The target was an ABM domain-containing protein.

Target sequence: MSNIVELASFYLKKEVSLPDFFQVSDKFNSEFLSVQKGYISRKLLVNGEKWLDLVIWETMEDAQNAVKEFYNSKPALEYASFMLENEGDLLHFSVQKSY

Starting nanobody, numbered sequentially along the chain: QVQLVESGGGLVQAGGSLRLSCAVSGRSLNKFVVGWFRQAPGKEREFVAGIIVTLNIEYVADSAKGRFTISRDNAKNSVYLQMDSLKPEDTALYYCAARPWFLTKPLREPEGYAYWGQGTQVTVSS

Predicted complex (target, then binder):
Amino acid sequence: MSNIVELASFYLKKEVSLPDFFQVSDKFNSEFLSVQKGYISRKLLVNGEKWLDLVIWETMEDAQNAVKEFYNSKPALEYASFMLENEGDLLHFSVQKSY
Amino acid sequence: QVQLVESGGGLVQAGGSLRLSCAVSGRSLNKFVVGWFRQAPGKEREFVAGIIVTLNIEYVADSAKGRFTISRDNAKNSVYLQMDSLKPEDTALYYCAARPWFLTKPLREPEGYAYWGQGTQVTVSS
């Protein structure tokens, strides 16, 4: 059984306040991510202007169901509304080995 | 320039099947959520089914659940709507629509879709 690494990359809209962004990120985590089946952990990362949500899921099905539910979730859509459209990507990888 | 062309509509008896195709040109299918919408005379356009192409994640409206299946063919840059167990109430003009897949708007809302086909007529007789 291999866990799934989700990598969601994005850029923030111009003039976004970081405190406001972190507030919607916290709400997204508590009200959406943490209650999804198979959610394990999340790290919100940045390098320069490029942001990355690194999320660990138990199974590919759980990760895919979470994407499906994302579009039905007010806190998830509010979180995403801070991001530049068409500038993001989302990938899922199966963990083959852990060290 | 992105263009969407629907095909496969026609006249079919109740209980029958049709397969609609949406050929996308001008850009890779993987950049899109592709949705099927329909509009019956005197009614508003309503969501039927959609797919987040790059992730192969499918959505189907409650009215079509168990009867309609959406799928993709990346080699042909096309999306298909397999419609089984058709009913007269499925009679409508069916539209294929596309939007960038990383948008913040709900997938079932037509306002989020940037590109639209001309539509293909499906008529289900009793």

All structures and binding outcomes here were computed, and none was measured at the bench.

## Mutant 1: E58G and Y59V

Let's talk about E58G and Y59V, which removed an acid and an aromatic ring from the binder's CDR2. The starting nanobody could not be placed reliably on the target, so neither old residue had known partners. Predicted binding stayed about the same, and the start remained the working design. The mutant's placement was also uncertain.

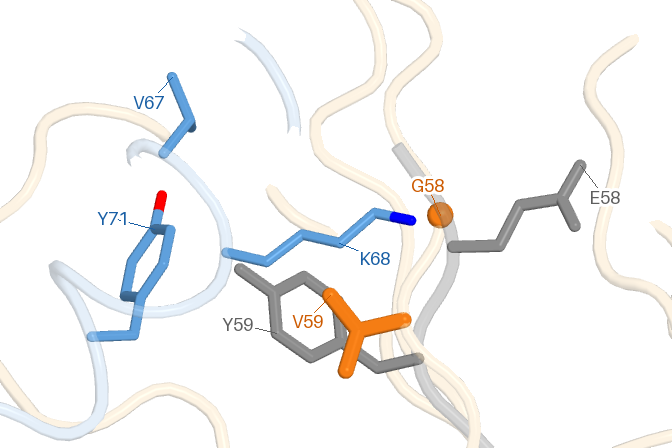
E58G and Y59V are shown with old side chains in gray, new ones in orange, and target Val67, Lys68 and Tyr71 in blue. Each close-up shows one of several predicted models, with close polar atoms joined by dashes; the text goes by what most predictions agree on, which may be fewer bonds.

## Mutant 2: I57F and R99Y

Aromatic rings replaced the binder's Ile57 in CDR2 and Arg99 in CDR3, whose contacts were unknown. Due to these changes, the predicted interaction was undermined, and both were dropped. With no dependable model of the complex, the cost could not be traced to either the added bulk or the lost charge.

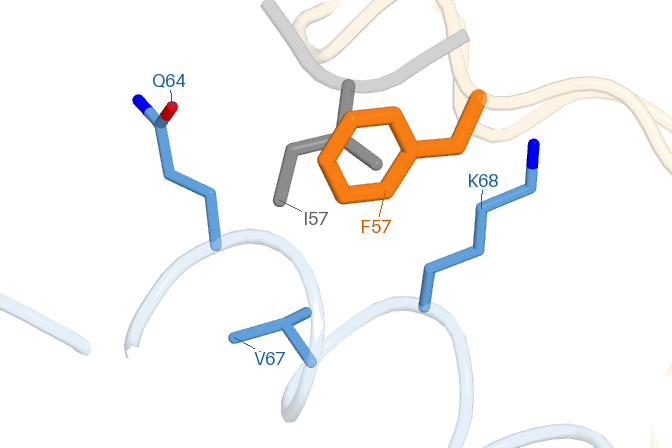
I57F is shown with target Gln64, Val67 and Lys68.

## Mutant 3: I52Y and I57T

Two CDR2 isoleucines with no established partners became a larger tyrosine and a smaller, polar threonine. Were the binder to take on this pair, the prediction said, the result would be a loss of binding. It was set aside, with no settled binding orientation to explain why.

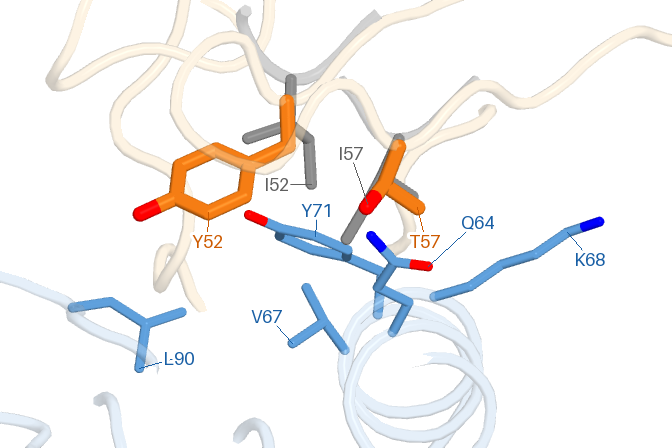
I52Y and I57T appear with target Gln64, Val67, Lys68, Tyr71 and Leu90.

## Mutant 4: L103Y and T104Q

Consider L103Y and T104Q, which put larger side chains capable of hydrogen bonding at two CDR3 positions whose contacts were unresolved. They made little difference to predicted binding and were not kept. The nanobody still lacked a clear position on the target.

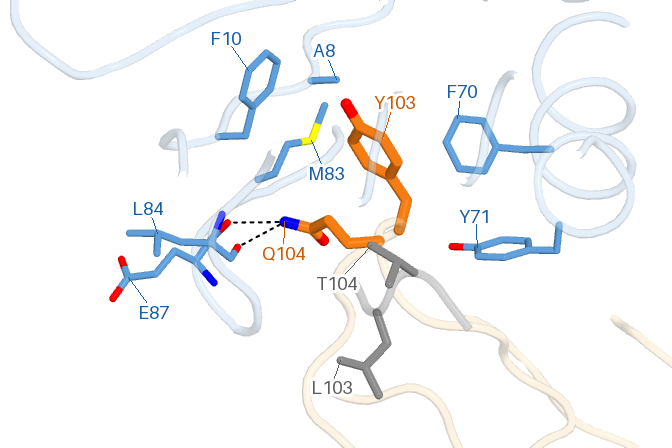
L103Y and T104Q are drawn with target residues including Phe10, Phe70, Tyr71 and Met83.

## Mutant 5: I52H and Y59N

The binder's Ile52 and Tyr59, still without assigned partners, became histidine and asparagine. The modelled interaction weakened as a result, so the working design stayed as it was. Making CDR2 more polar may have removed useful hydrophobic surface, but no trustworthy contacts were available to check that.

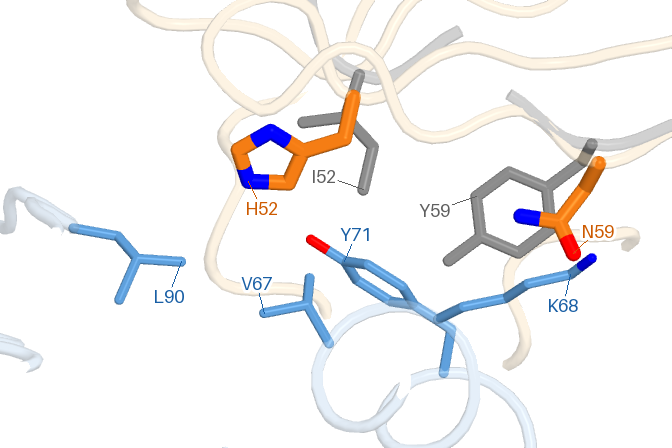
I52H and Y59N are shown with target Val67, Lys68, Tyr71 and Leu90.

## Mutant 6: I52V and L103F

I52V trimmed one carbon from a CDR2 side chain, while L103F put a ring into CDR3. What the old residues touched was unknown. A binder taking on both was expected to bind about as well as before, and the pair was left behind. Its placement remained unresolved.

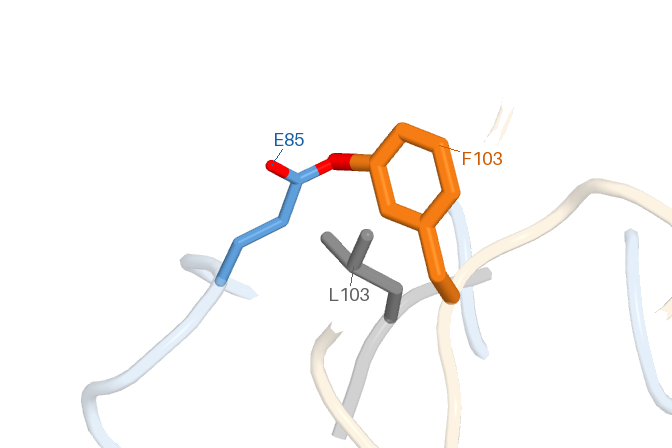
L103F is shown with target Glu85.

## Mutant 7: I52V and T104G

Let's look at I52V alongside T104G, which removed a CDR3 side chain altogether. Neither old residue had defined contacts. The pair helped predicted binding, and this mutant became the working design.

The nanobody now had a credible position. Its Val52 rested against target Tyr71, and Gly104 skimmed the target's helical residues Leu77, Ala80 and Ser81. Glycine may have let CDR3 approach a helix that threonine or glutamine would crowd. I52V had brought no gain alongside L103F, which pointed toward T104G, although neither change was tested alone.

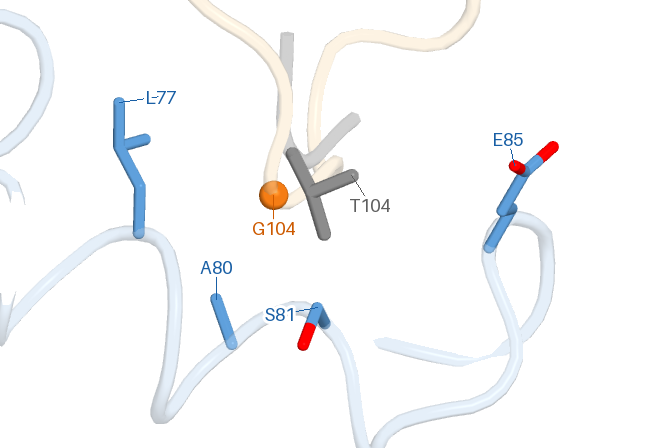
T104G appears with target Leu77, Ala80, Ser81 and Glu85.

## Mutant 8: Y59P and R99A

Proline replaced the binder's Tyr59, which had hydrogen bonded to the backbone of target Lys68 and leaned against Lys68 and Tyr71. Alanine replaced binder Arg99, which had only grazed target Tyr71. Due to this pair, the predicted interaction was severely undermined, and the mutant was discarded.

The binder could no longer be placed reliably. Losing Tyr59 seemed the likelier cause, since proline has neither its reach nor its hydroxyl and also constrains the backbone, but R99A could have contributed.

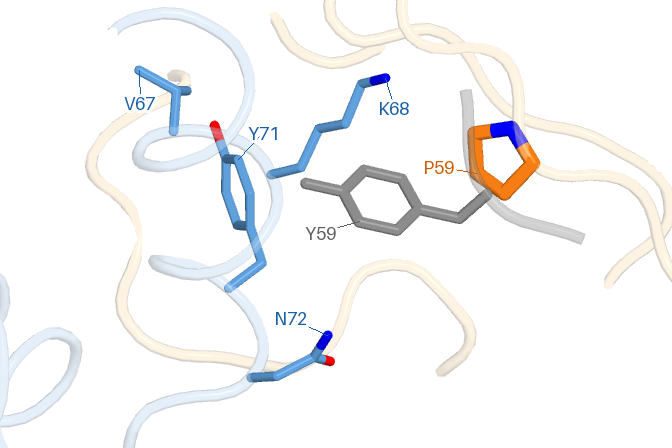
Y59P is drawn with target Val67, Lys68, Tyr71 and Asn72.

## Mutant 9: I57E and F102T

The binder's Ile57 had lain against target Val67 and Lys68, while its Phe102 nestled among target Phe10, Met83, Gly88 and Asp89. Were they to become glutamate and threonine, the computed result would be a large loss of binding, so neither change was adopted.

No dependable binding orientation survived. Polar replacements probably stripped hydrophobic contact from two loops at once, and any attraction between the new glutamate and target Lys68 apparently could not compensate.

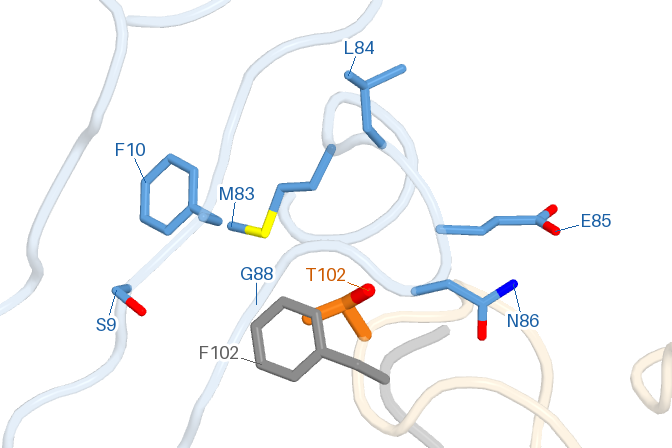
F102T is shown with target residues including Phe10, Met83 and Gly88.

## Mutant 10: L55Y and P106Y

Now take L55Y in CDR2 and P106Y in CDR3. Leu55 had lightly brushed target Val67 and Leu90, and Pro106 had sat against target Leu77. The two tyrosines hurt predicted binding and were not retained.

Binder Tyr55 lay against target His92 and hydrogen bonded to it, while Tyr106 contacted target Asn72 and Leu77. These added contacts did not explain the decline, though losing proline's restraint on the loop was one possibility.

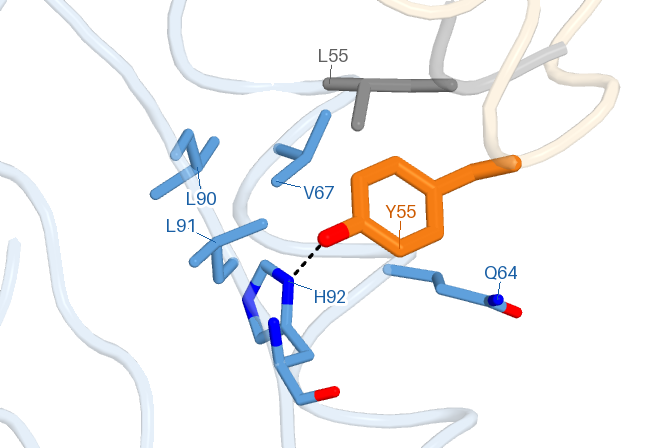
L55Y appears with target residues including Val67, Leu90 and His92.

## Mutant 11: Y59N and K105R

Y59N removed the binder ring that met target Lys68 and Tyr71, along with its hydrogen bond to the Lys68 backbone. K105R replaced a CDR3 lysine that just reached target Tyr71 and Leu77. These changes left the modelled interaction much weaker, and both were dropped.

The complex lost its defined arrangement. Since arginine preserved the charge at a marginal contact, suspicion fell on asparagine being too short to stand in for tyrosine. Y59V had been tolerated in mutant 1, but that was before any clear interface existed.

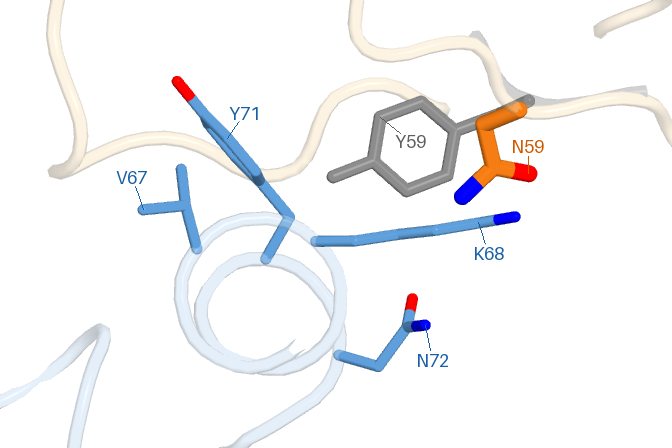
Y59N is shown with target Val67, Lys68, Tyr71 and Asn72.

## Mutant 12: F102Y and G104A

F102Y added a hydroxyl to the binder ring lodged by target Phe10, Met83, Gly88 and Asp89. G104A added a methyl where CDR3 skimmed target Leu77, Ala80 and Ser81. Taking on both was predicted to cost binding, so the working design was unchanged.

The mutant's position on the target was uncertain. Either burying a hydroxyl or crowding the helix could have been responsible, and this pair could not distinguish them.

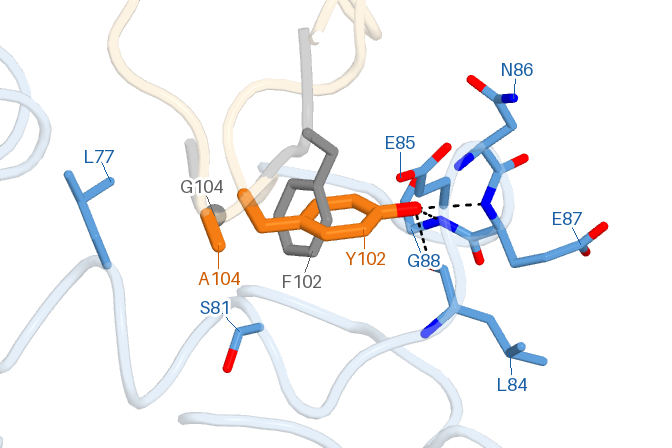
F102Y and G104A are drawn with target residues including Leu77, Ser81, Leu84 and Gly88.

## Mutant 13: V52W and G104M

Let's turn to V52W and G104M, which enlarged the binder's valine against target Tyr71 and its glycine beside target Leu77, Ala80 and Ser81. They reduced predicted binding and were set aside. No reliable contacts emerged, which fitted the idea that one or both sites had little spare room.

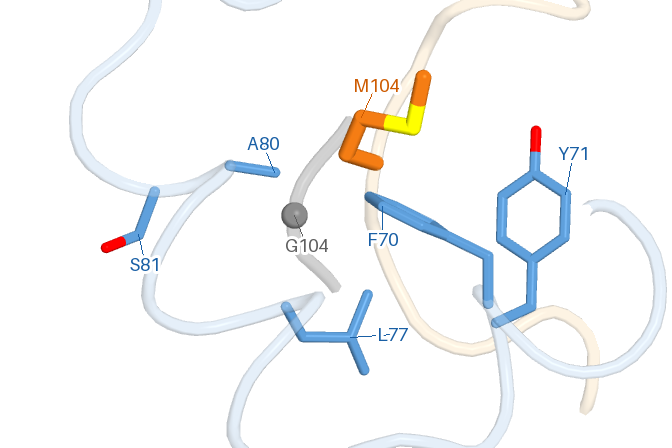
G104M appears with target Phe70, Tyr71, Leu77, Ala80 and Ser81.

## Mutant 14: V33I and W101L

V33I lengthened a CDR1 residue that had no consistent contact with the target. W101L shrank a CDR3 residue that lay against target Asp89 and Leu90 and hydrogen bonded through its own backbone to target Tyr71. Due to these changes, the predicted interaction was greatly reinforced, making this the working design.

Ile33 now reached target Tyr71, while Leu101 kept the backbone bond and the Asp89 contact. Elsewhere, binder Lys31 gained a salt bridge to target Asp89 and binder Leu55 settled against target His92, although binder Phe102 lost touch with target Phe10. Isoleucine may have filled a gap while the smaller leucine let the loops reseat, but their contributions could not be separated.

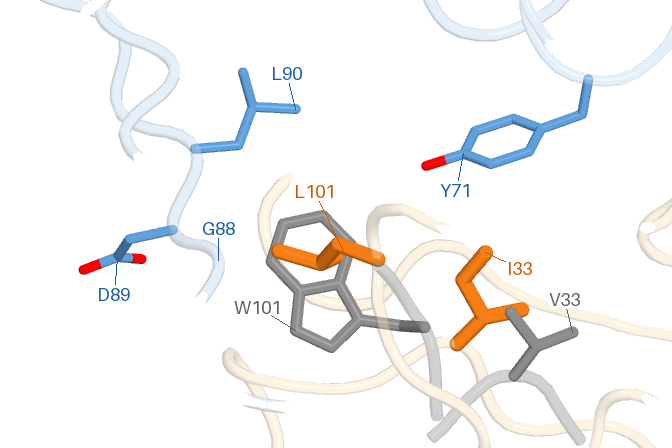
V33I and W101L are shown with target Tyr71, Gly88, Asp89 and Leu90.

## Mutant 15: V52D and L101F

V52D put a charge where the binder's valine met target Tyr71. L101F enlarged the leucine that touched target Asp89 and bonded through its backbone to Tyr71. Were the binder to carry both, the expected result would be far weaker binding, and the pair was rejected.

Asp52 made no lasting target contact, and Phe101 only brushed target Tyr71, Gly88, Asp89 and Leu90, without the backbone bond. Binder Glu58 and Tyr59 also lost hydrogen bonds to target Lys68, though Tyr59 gained contact with Tyr71. An acid beside an aromatic ring, extra bulk in CDR3, or both may have shifted the interface.

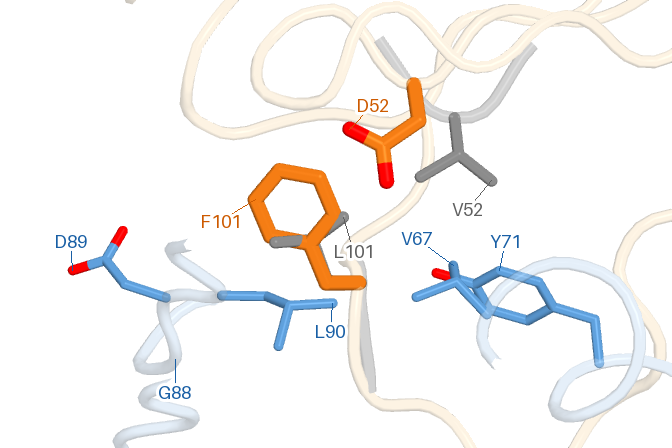
V52D and L101F appear with target Val67, Tyr71, Gly88, Asp89 and Leu90.

## Mutant 16: F102Y and K105V

Let's talk about F102Y paired with K105V. The binder's Phe102 had been resting on target Ala8, Met83, Gly88 and Asp89, while its Lys105 scarcely reached target Leu77. Predicted binding hardly moved, and the working design was kept.

Tyr102 contacted target Phe70, Met83 and Gly88 and hydrogen bonded to the Asp89 backbone. Val105 remained at the fringe of target Leu77, and binder Arg27 gained contact with target Asn86. Tolerance of tyrosine here suggested that G104A had been the problem in mutant 12, although the surrounding sequence differed.

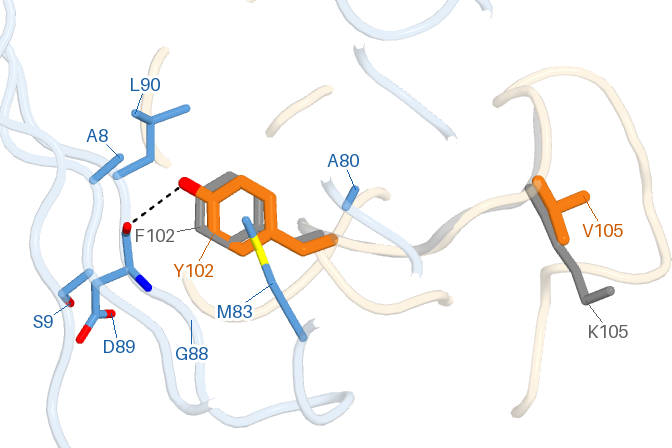
F102Y and K105V are drawn with target residues including Ala8, Met83, Gly88 and Asp89.

## Mutant 17: K31R and P100G

Arginine replaced the CDR1 lysine that formed a salt bridge with target Asp89, and glycine replaced the CDR3 proline lying against target Glu85 and Asn86. Owing to this pair, the modelled interaction was strengthened, and both changes were carried forward.

Arg31 kept the salt bridge, lay along target Asp89 and added a hydrogen bond to the backbone of target Gly88. The backbone of Gly100 bonded to target Asn86. Binder Arg27 also bonded to the Asn86 backbone, and binder Phe102 reached target Phe70. Arginine's additional hydrogen bond donors and glycine's flexibility plausibly suited this polar target loop, though neither could be credited alone.

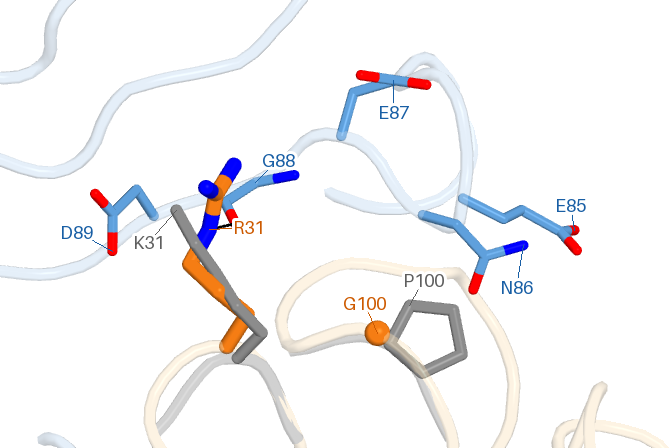
K31R and P100G are shown with the target stretch from Glu85 to Asp89.

## What the predictions favored

Mutant 17 was the best design overall, carrying K31R, V33I, I52V, P100G, W101L and T104G. Its predicted binding was far better than the start's, and its interface was modelled with confidence.

Final sequence: QVQLVESGGGLVQAGGSLRLSCAVSGRSLNRFIVGWFRQAPGKEREFVAGIVVTLNIEYVADSAKGRFTISRDNAKNSVYLQMDSLKPEDTALYYCAARGLFLGKPLREPEGYAYWGQGTQVTVSS

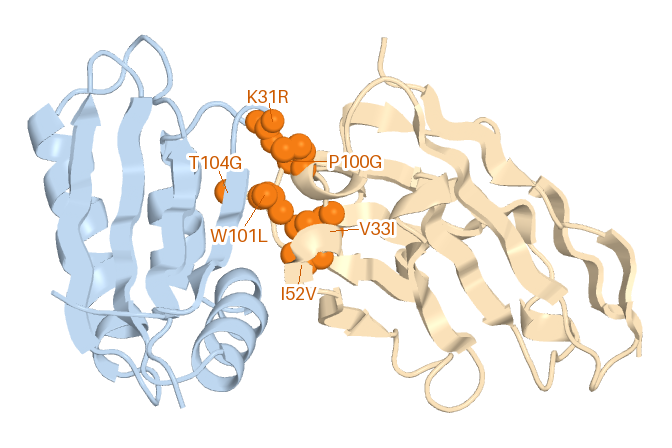
The whole final complex shows the target in pale blue and the binder in pale orange, with side chains that differ from the start as orange spheres.

The predictions favored a binder that surrounded target Tyr71 with aliphatic side chains, here Ile33, Val52 and Leu107, and offered it a backbone hydrogen bond from Leu101. Along the target helix bearing Val67 and Lys68, they favored a hydrophobic residue at binder position 57 and tyrosine at 59, which supplied both a ring and a hydrogen bond. Position 102 suited an aromatic ring, with phenylalanine ending up among target Ala8, Phe70, Met83, Gly88 and Leu90, and tyrosine tolerated in one setting.

The target's Asn86 to Asp89 stretch was best matched by polar partners: binder Arg27, Arg31 and the backbone of Gly100. Glycine was also preferred at binder position 104, beside the target helix bearing Ala80.

The things to avoid, all inferred from paired changes, were bulk or charge at binder position 52, a side chain at 104, loss of Tyr59, and small or charged polar replacements for Ile57 and Phe102. Leu55 and Pro106 were also better left in place, since tyrosines there added contacts yet lowered predicted binding.